# A nanobody against a pentapeptide repeat protein from Chromatiales

The binder covers a surface made mostly of loops, with the end of a helix at one edge. Acidic and basic side chains lie there among small residues and exposed backbone. The target is a pentapeptide repeat-containing protein from Chromatiales, possibly just one domain of it.

Target: MPNEDQLIQFLYHGDFENFNKALEQMASRSIRGANLCGLDLRQLDAAGLDMRDCHLRRSDLRGLDLSTALLDGASIGGAKISGTLFPKNLGAEEINLSLVHGTRLRTIED

Starting nanobody: DVQLQASGGGSVQAGGSLRLSCVASQNINRFYYMGWYRQVPGSQRERVALISKHGTWLAGSVEGRFTISRDNAKNSIYLQMNNLKPEDSAVYYCRAGNNKSYWGQGTQVTVSS

Structure prediction before any mutation:
Amino acid sequence: MPNEDQLIQFLYHGDFENFNKALEQMASRSIRGANLCGLDLRQLDAAGLDMRDCHLRRSDLRGLDLSTALLDGASIGGAKISGTLFPKNLGAEEINLSLVHGTRLRTIED
Amino acid sequence: DVQLQASGGGSVQAGGSLRLSCVASQNINRFYYMGWYRQVPGSQRERVALISKHGTWLAGSVEGRFTISRDNAKNSIYLQMNNLKPEDSAVYYCRAGNNKSYWGQGTQVTVSS
């Protein structure tokens, strides 16, 4: 079973094939709190992924489908988000606030 | 303690439709997501569709043909499968996830040429 450090190392090396394979073996689909600043994440499979509290400053998120991801407490200051799909519980104002000022994302709880 | 009961599988001709149902023993708002996986003998399970309170995801191979939905009142999710192809033949499993993963028993889908 891959541990959390091995899982994150796949992302640092851009090895999304092995990242996705390792993630499917884990009981929880989570990278909660990971430091992903500056990474090119365009090939990330984020479906159902727990990304709460992740640091995504200046990362490349273009074209990602984050609509089923958990993003509470993540920060996206300076990220590239062209074509990124966000979950319905994040409004455009909150996304823009985090993008411009690096604040942590706050979701609307049902 | 979470039980997921999948149903709705069966045999159908290519081009036909089936609707799968998955009923959870608990309120489905307790899960971060639910979804459908499928498996053919000798292969790993393939993720087909996911749904959360705030979004849906479909695999590229089924996009445009399959639809996932949820009914909170019935603690259920559904997979509507239209324009079925022989390649869709598999055992379909319901999954629910939070800090743990829960799996239902499989339901067989068989699509004849």

Numbering is sequential along each chain and follows no antibody scheme. All structures and outcomes here are computed by structure prediction, so real binding may differ.

Initially, the binder's CDR1 lies against target Arg29, Gly48, Arg52 and Leu70. CDR2 reaches target Ala47, Ser67 and Pro87 to Asn89, while CDR3 meets Glu24 and Ala27. Binder framework residue Arg47 forms salt bridges with target Glu24 and Asp45. Each mutant is made from, and compared with, the template, meaning the best design so far.

## 1. p.Ser52Gly

Binder Ser52, in CDR2, grazes target Ser67 and Thr68. The glycine mutant ranks worse. Gly52 only brushes Thr68, and binder His54 stops packing on target Pro87. The added flexibility may loosen the loop.

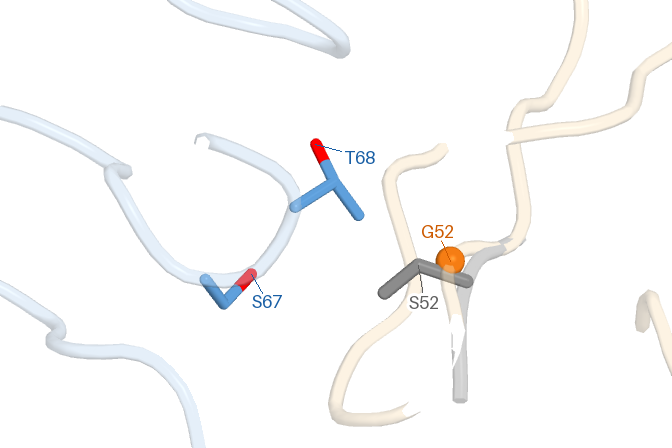
p.Ser52Gly beside target Ser67 and Thr68, with the old side chain gray, the new one orange and target residues blue. Dashes in these pictures mark polar contacts in a single prediction; a bond that most other predictions lack is treated as absent in the text.

## 2. p.Trp57Ser

Binder Trp57, in CDR2, packs against target Ala47. Serine here is predicted to improve binding, and the mutant becomes the template. Ser57 lightly touches target Ala47, Asp65 and Thr68, and binder Arg47 now packs on Ala47, although binder Ser101 loses its side-chain hydrogen bond to the target's Ala27 backbone. Removing the bulky indole may let neighboring residues settle closer.

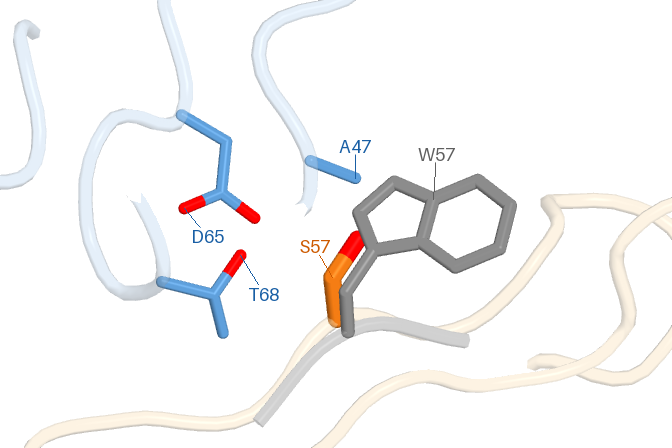
p.Trp57Ser with target Ala47, Asp65 and Thr68.

## 3. p.Tyr32Ser

In CDR1, binder Tyr32 hydrogen-bonds to target Arg52 and rests on Leu70. The serine mutant is a poorer predicted binder. Ser32 has no bond to Arg52 and scarcely reaches Leu70, suggesting that a short side chain leaves this patch uncovered.

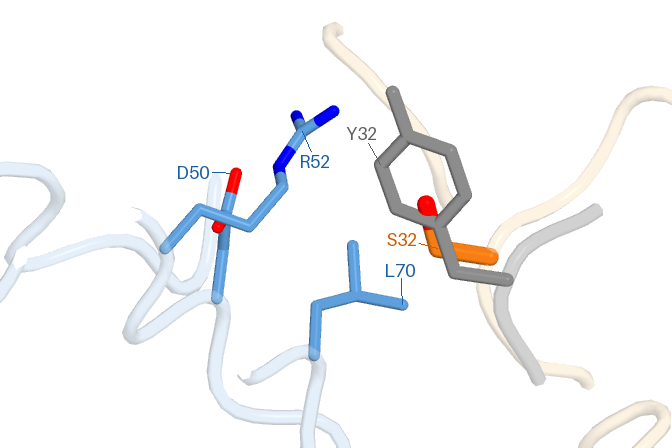
p.Tyr32Ser with target Asp50, Arg52 and Leu70.

## 4. p.Ser52Glu and p.His54Tyr

In the template, binder Ser52 packs on target Thr68. Binder His54 lies along target Pro87, Lys88 and Asn89, making a main-chain hydrogen bond with Lys88 and a side-chain bond to Asn89. The calculation strongly disfavors the pair. No reliable pose emerges. Both new side chains are larger and could crowd CDR2, but their effects cannot be separated.

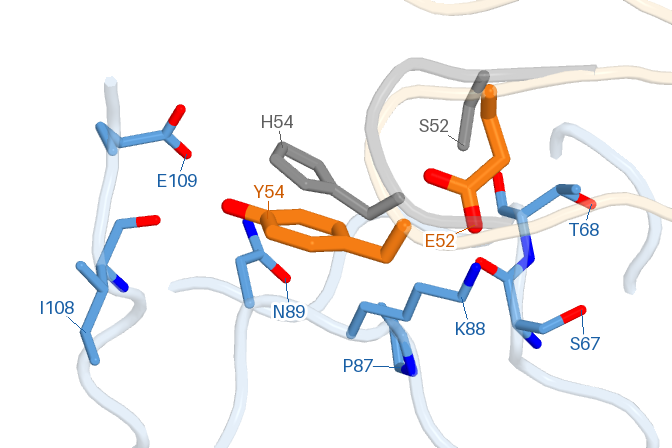
p.Ser52Glu and p.His54Tyr overlaid on the template's pose, near target Ser67, Thr68 and Pro87 to Asn89.

## 5. p.Thr56Gln and p.Ser57Thr

Binder Thr56 hydrogen-bonds through its backbone to target Ser67, and Ser57 skims target Ala47, Asp65 and Thr68. This mutant ranks far worse. Its placement on the target is uncertain. Either the longer glutamine or the branched threonine might disturb the close approach of CDR2.

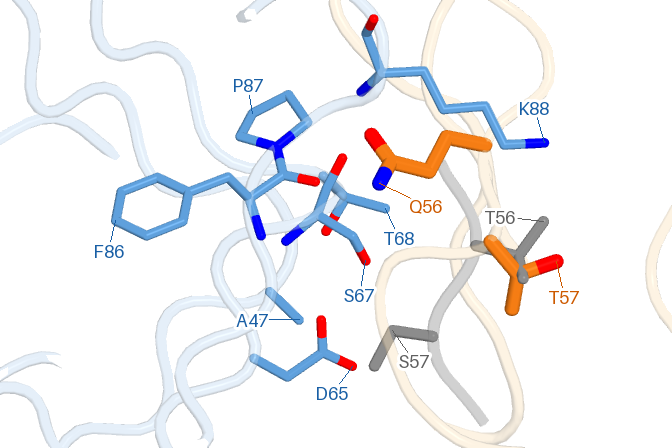
p.Thr56Gln and p.Ser57Thr overlaid on the template's pose, near target Ala47, Asp65, Ser67 and Thr68.

## 6. p.Lys53Gly and p.His54Phe

Binder Lys53 makes glancing contact with target Glu109 and Asp110, while His54 holds the target's Pro87 to Asn89 loop. Together the changes are expected to reduce affinity sharply. The complex cannot be modelled with confidence. Phenylalanine cannot reproduce histidine's side-chain hydrogen bond, and glycine removes a positive charge near acidic residues, so either could be responsible.

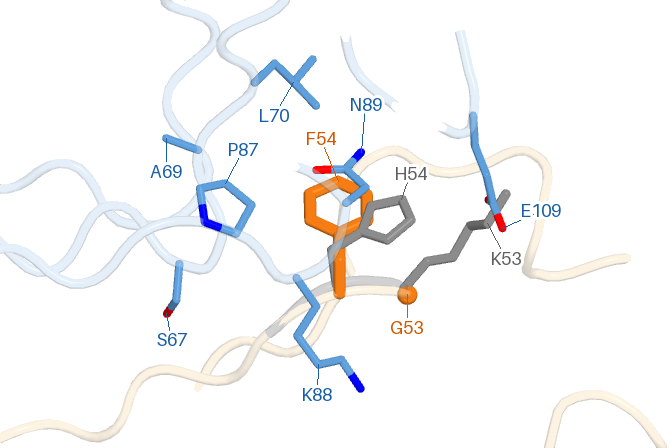
p.Lys53Gly and p.His54Phe with target Pro87, Lys88, Asn89 and Glu109.

## 7. p.Tyr32Leu

Leucine replaces binder Tyr32, the partner of target Arg52 and Leu70. The result is a much poorer predicted binder. Leu32 still packs on Leu70 but has no bond to Arg52. Binder Arg47 also loses its packing on target Ala47, as does binder His54 on target Pro87 and Lys88. A broad aromatic ring may help seat the whole interface, though it is unclear why leucine fares worse than serine.

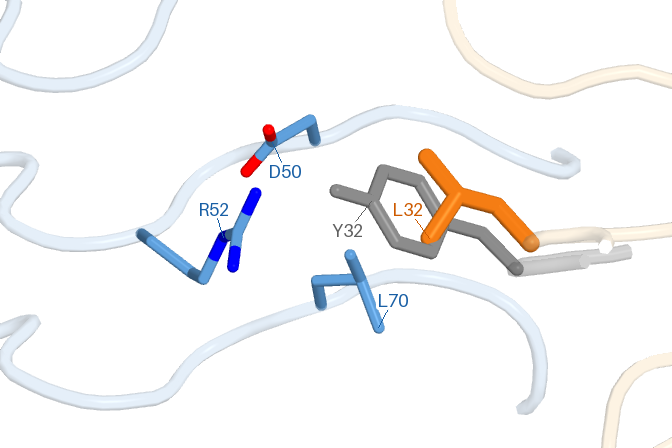
p.Tyr32Leu with target Asp50, Arg52 and Leu70.

## 8. p.Leu50Asp and p.Asn99Arg

Binder Leu50, in CDR2, sits against target Ala47, and Asn99, in CDR3, brushes target Ala27 and Ser28. The combination is predicted to impair binding severely. It yields no dependable pose. Burying a carboxylate against alanine would be costly, but the arginine may also contribute.

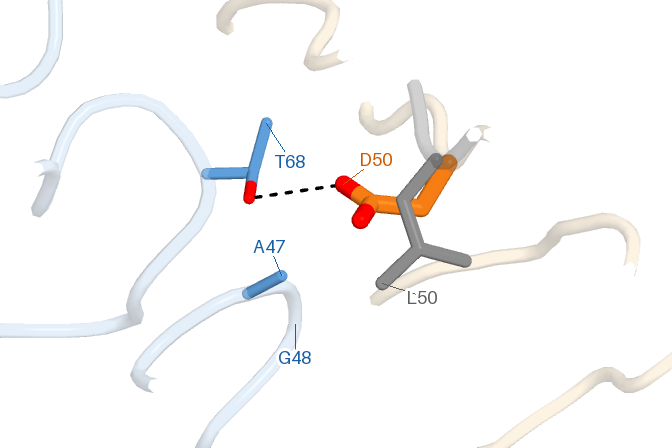
p.Leu50Asp with target Ala47, Gly48 and Thr68.

## 9. p.Tyr32Val and p.Gly55Asp

Binder Tyr32 spans target Arg52 and Leu70, while Gly55, in CDR2, just touches target Ser67 and Thr68. The mutant ranks far below the template. Its binding mode is unresolved. Valine removes the ring, as serine and leucine do, and aspartate may strain a turn suited to glycine; neither can be blamed alone.

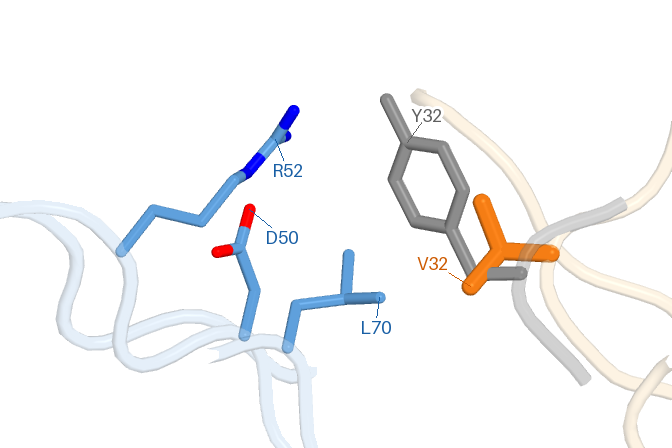
p.Tyr32Val with target Asp50, Arg52 and Leu70.

## 10. p.Tyr33Asn

Binder Tyr33, in CDR1, packs on target Arg29 and Gly48. Asparagine is heavily disfavored by the calculation. This change alone leaves the binder without a credible pose. A flat ring can lie against an arginine and the exposed backbone at a glycine, and a small amide probably cannot cover both.

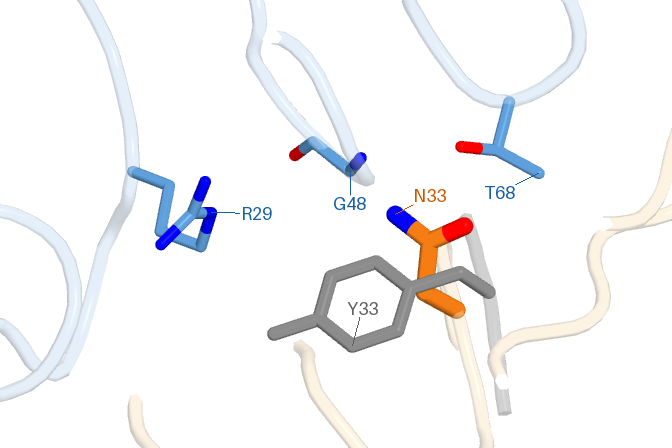
p.Tyr33Asn with target Arg29, Gly48 and Thr68.

## 11. p.Ser101Leu

Binder Ser101, in CDR3, shares a main-chain hydrogen bond with target Ala27. Leucine is expected to reduce affinity greatly. The bond disappears, and Leu101 merely grazes target Glu24, Met26 and Ala27. A hydrophobic side chain seems to offer nothing in exchange at a site lined with a carboxylate and backbone carbonyls.

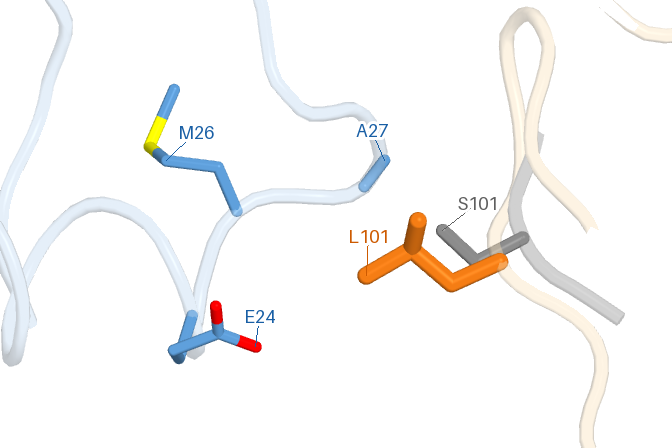
p.Ser101Leu with target Glu24, Met26 and Ala27.

## 12. p.His54Lys

Binder His54 packs along target Pro87 to Asn89 and hydrogen-bonds with Lys88 and Asn89. With lysine, the design ranks much worse. Lys54 keeps the packing on Pro87 and Asn89 but loses the hydrogen bonds, and binder Thr56 lets go of target Ser67. New contacts, from binder Leu50 to target Gly48 and Thr68 and from binder Ser101 to the target's Ala27 backbone, do not compensate. Histidine's compact polar ring probably keeps CDR2 in register, which also fits the tyrosine and phenylalanine mutants.

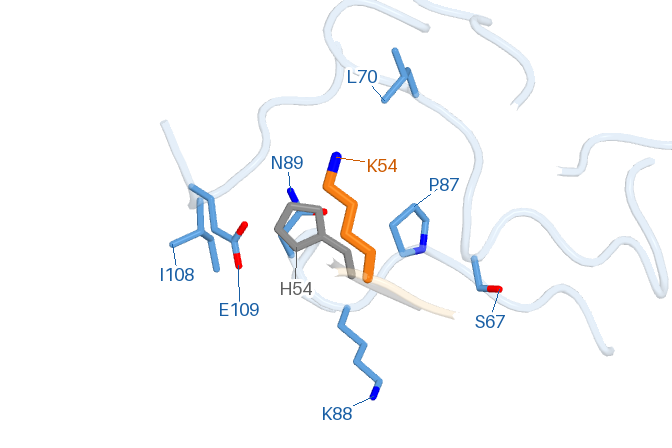
p.His54Lys with target Ser67, Pro87, Lys88 and Asn89.

## 13. p.Tyr32Trp and p.Ser101Arg

Binder Tyr32 contacts target Arg52 and Leu70, and Ser101 pairs with the backbone of target Ala27. This mutant is a far better predicted binder and becomes the template, carrying both changes forward along with Ser57.

Trp32 gives up the bond to Arg52 but packs across target Ser28, Asp50 and Leu70. Arg101 trades the Ala27 bond for a salt bridge with target Glu24, hydrogen bonds to the backbone of Leu23 and Met26, and packing on Glu24 and Ser28. Binder Arg95 also no longer sits close to the like charge of target Arg29. The wider ring and a cation at the carbonyl-rich end of the helix are both plausible gains, but neither is tested alone.

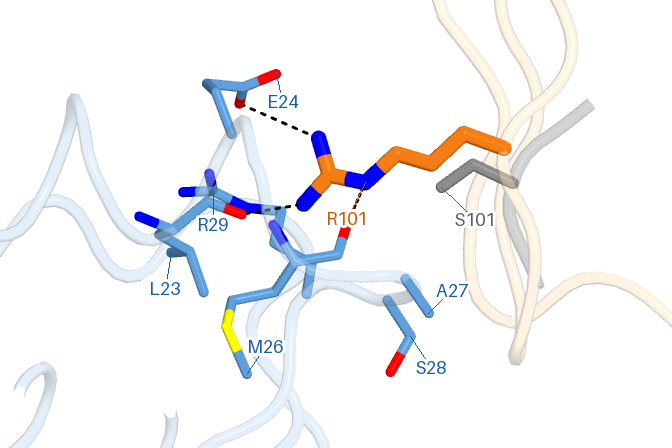
p.Ser101Arg with target Leu23, Glu24, Met26 and Ser28.

## 14. p.Leu50Gly

Binder Leu50 packs on target Ala47. Removing its side chain is predicted to impair binding badly. Gly50 only skims target Thr68, and the pose shifts. Binder Trp32 leaves target Ser28 for Gly48 and Leu49, and binder Tyr33 moves from target Arg29 to Ala47. Binder Arg47 escapes the like charge of target Arg29, without rescuing the design. Leucine appears to be a nonpolar spacer that positions the CDR1 rings.

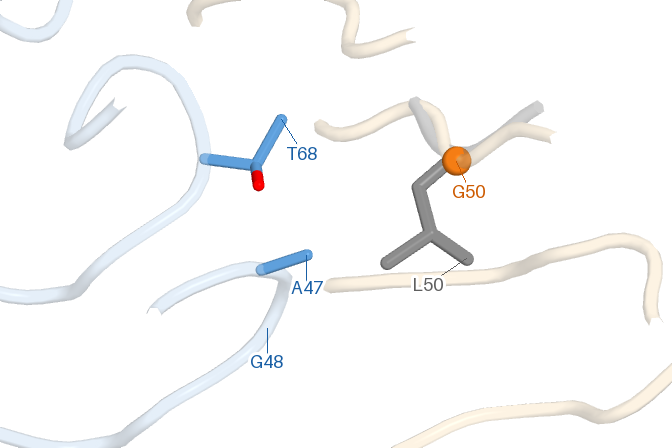
p.Leu50Gly with target Ala47, Gly48 and Thr68.

## 15. p.Ser52Tyr

Binder Ser52 lies against target Thr68. The calculation strongly disfavors tyrosine here. No trustworthy complex results, most likely because the ring is too large for the gap between CDR2 and the target loop.

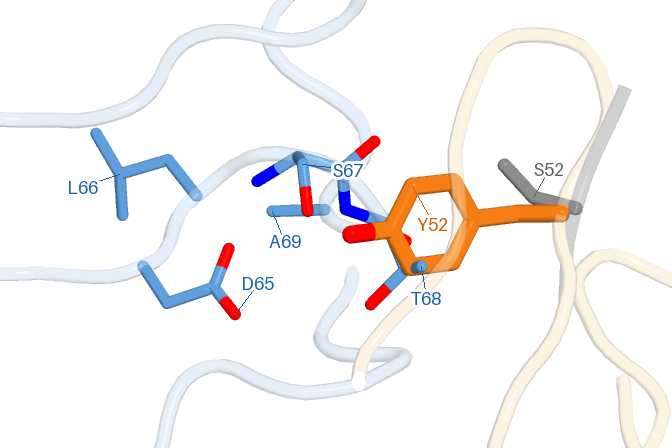
p.Ser52Tyr overlaid on the template's pose, near target Asp65 to Ala69.

## 16. p.Ser52Thr and p.Arg101Lys

Binder Ser52 packs on target Thr68, while Arg101 engages target Glu24, Ser28 and the backbone of Leu23 and Met26. The mutant ranks about level with the template, which is retained. Thr52 still packs on Thr68. Lys101 keeps the salt bridge and the Ser28 packing, and hydrogen-bonds to the backbone of Leu23, Glu24 and Met26. Both changes seem to preserve the relevant chemistry, although small opposing effects could cancel.

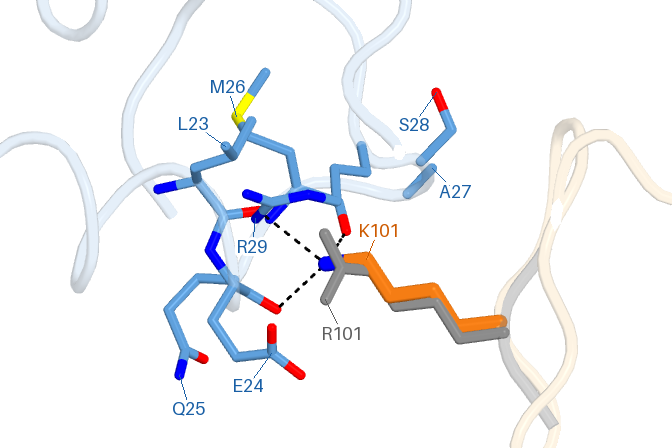
p.Arg101Lys with target Leu23, Glu24, Met26 and Ser28.

## 17. p.Tyr33Asn and p.Asn98Leu

Binder Tyr33 covers target Arg29 and Gly48, and Asn98, in CDR3, lightly touches target Ser28. A large drop in affinity is expected for this pair. The pose is undetermined. Asn33 does the same by itself in the earlier template, so losing the ring may be explanation enough, and the effect of Leu98 remains unknown.

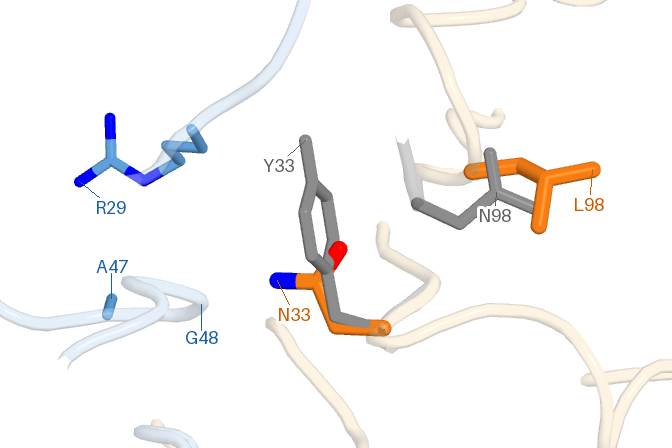
p.Tyr33Asn and p.Asn98Leu overlaid on the template's pose, near target Arg29, Ala47 and Gly48.

## The final design and what the target wants

The best design is mutant 13, carrying p.Tyr32Trp, p.Trp57Ser and p.Ser101Arg. It ranks far better than the starting nanobody, and its interface is predicted with confidence.

Final nanobody: DVQLQASGGGSVQAGGSLRLSCVASQNINRFWYMGWYRQVPGSQRERVALISKHGTSLAGSVEGRFTISRDNAKNSIYLQMNNLKPEDSAVYYCRAGNNKRYWGQGTQVTVSS

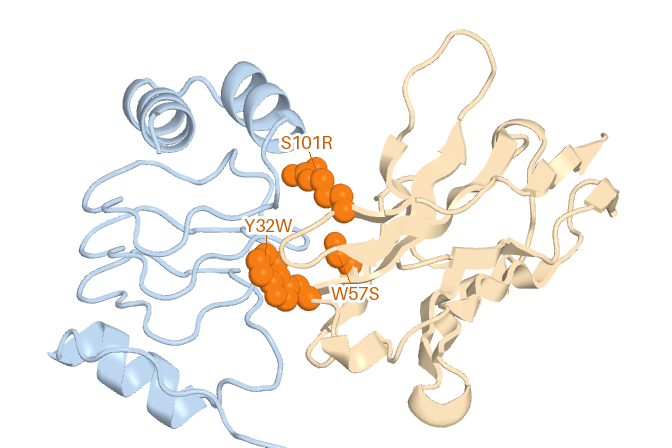
The final complex, with the target pale blue, the binder pale orange and side chains that differ from the start as orange spheres.

The predictions favor large aromatics in CDR1: tryptophan at 32 over target Ser28, Asp50 and Leu70, and tyrosine at 33 over target Arg29 and Gly48. At binder position 101 they favor a long cation, arginine or probably lysine, which meets target Glu24 and the nearby backbone. Binder Arg95 and Arg47 add salt bridges to target Glu24 and Asp45 respectively, though neither is varied here.

In CDR2 the predictions favor a close fit. Binder Leu50 packs on target Ala47, serine or threonine at 52 meets target Thr68, and His54 hydrogen-bonds with target Lys88 and Asn89. The backbone of binder Thr56 bonds to target Ser67, and the small Ser57 bonds to target Asp65 in the final model.

The calculation argues against smaller, nonaromatic residues at binder positions 32 and 33, glycine at 50 or 52, bulk at 52 or 57, replacing His54, and a hydrophobic side chain such as leucine at 101.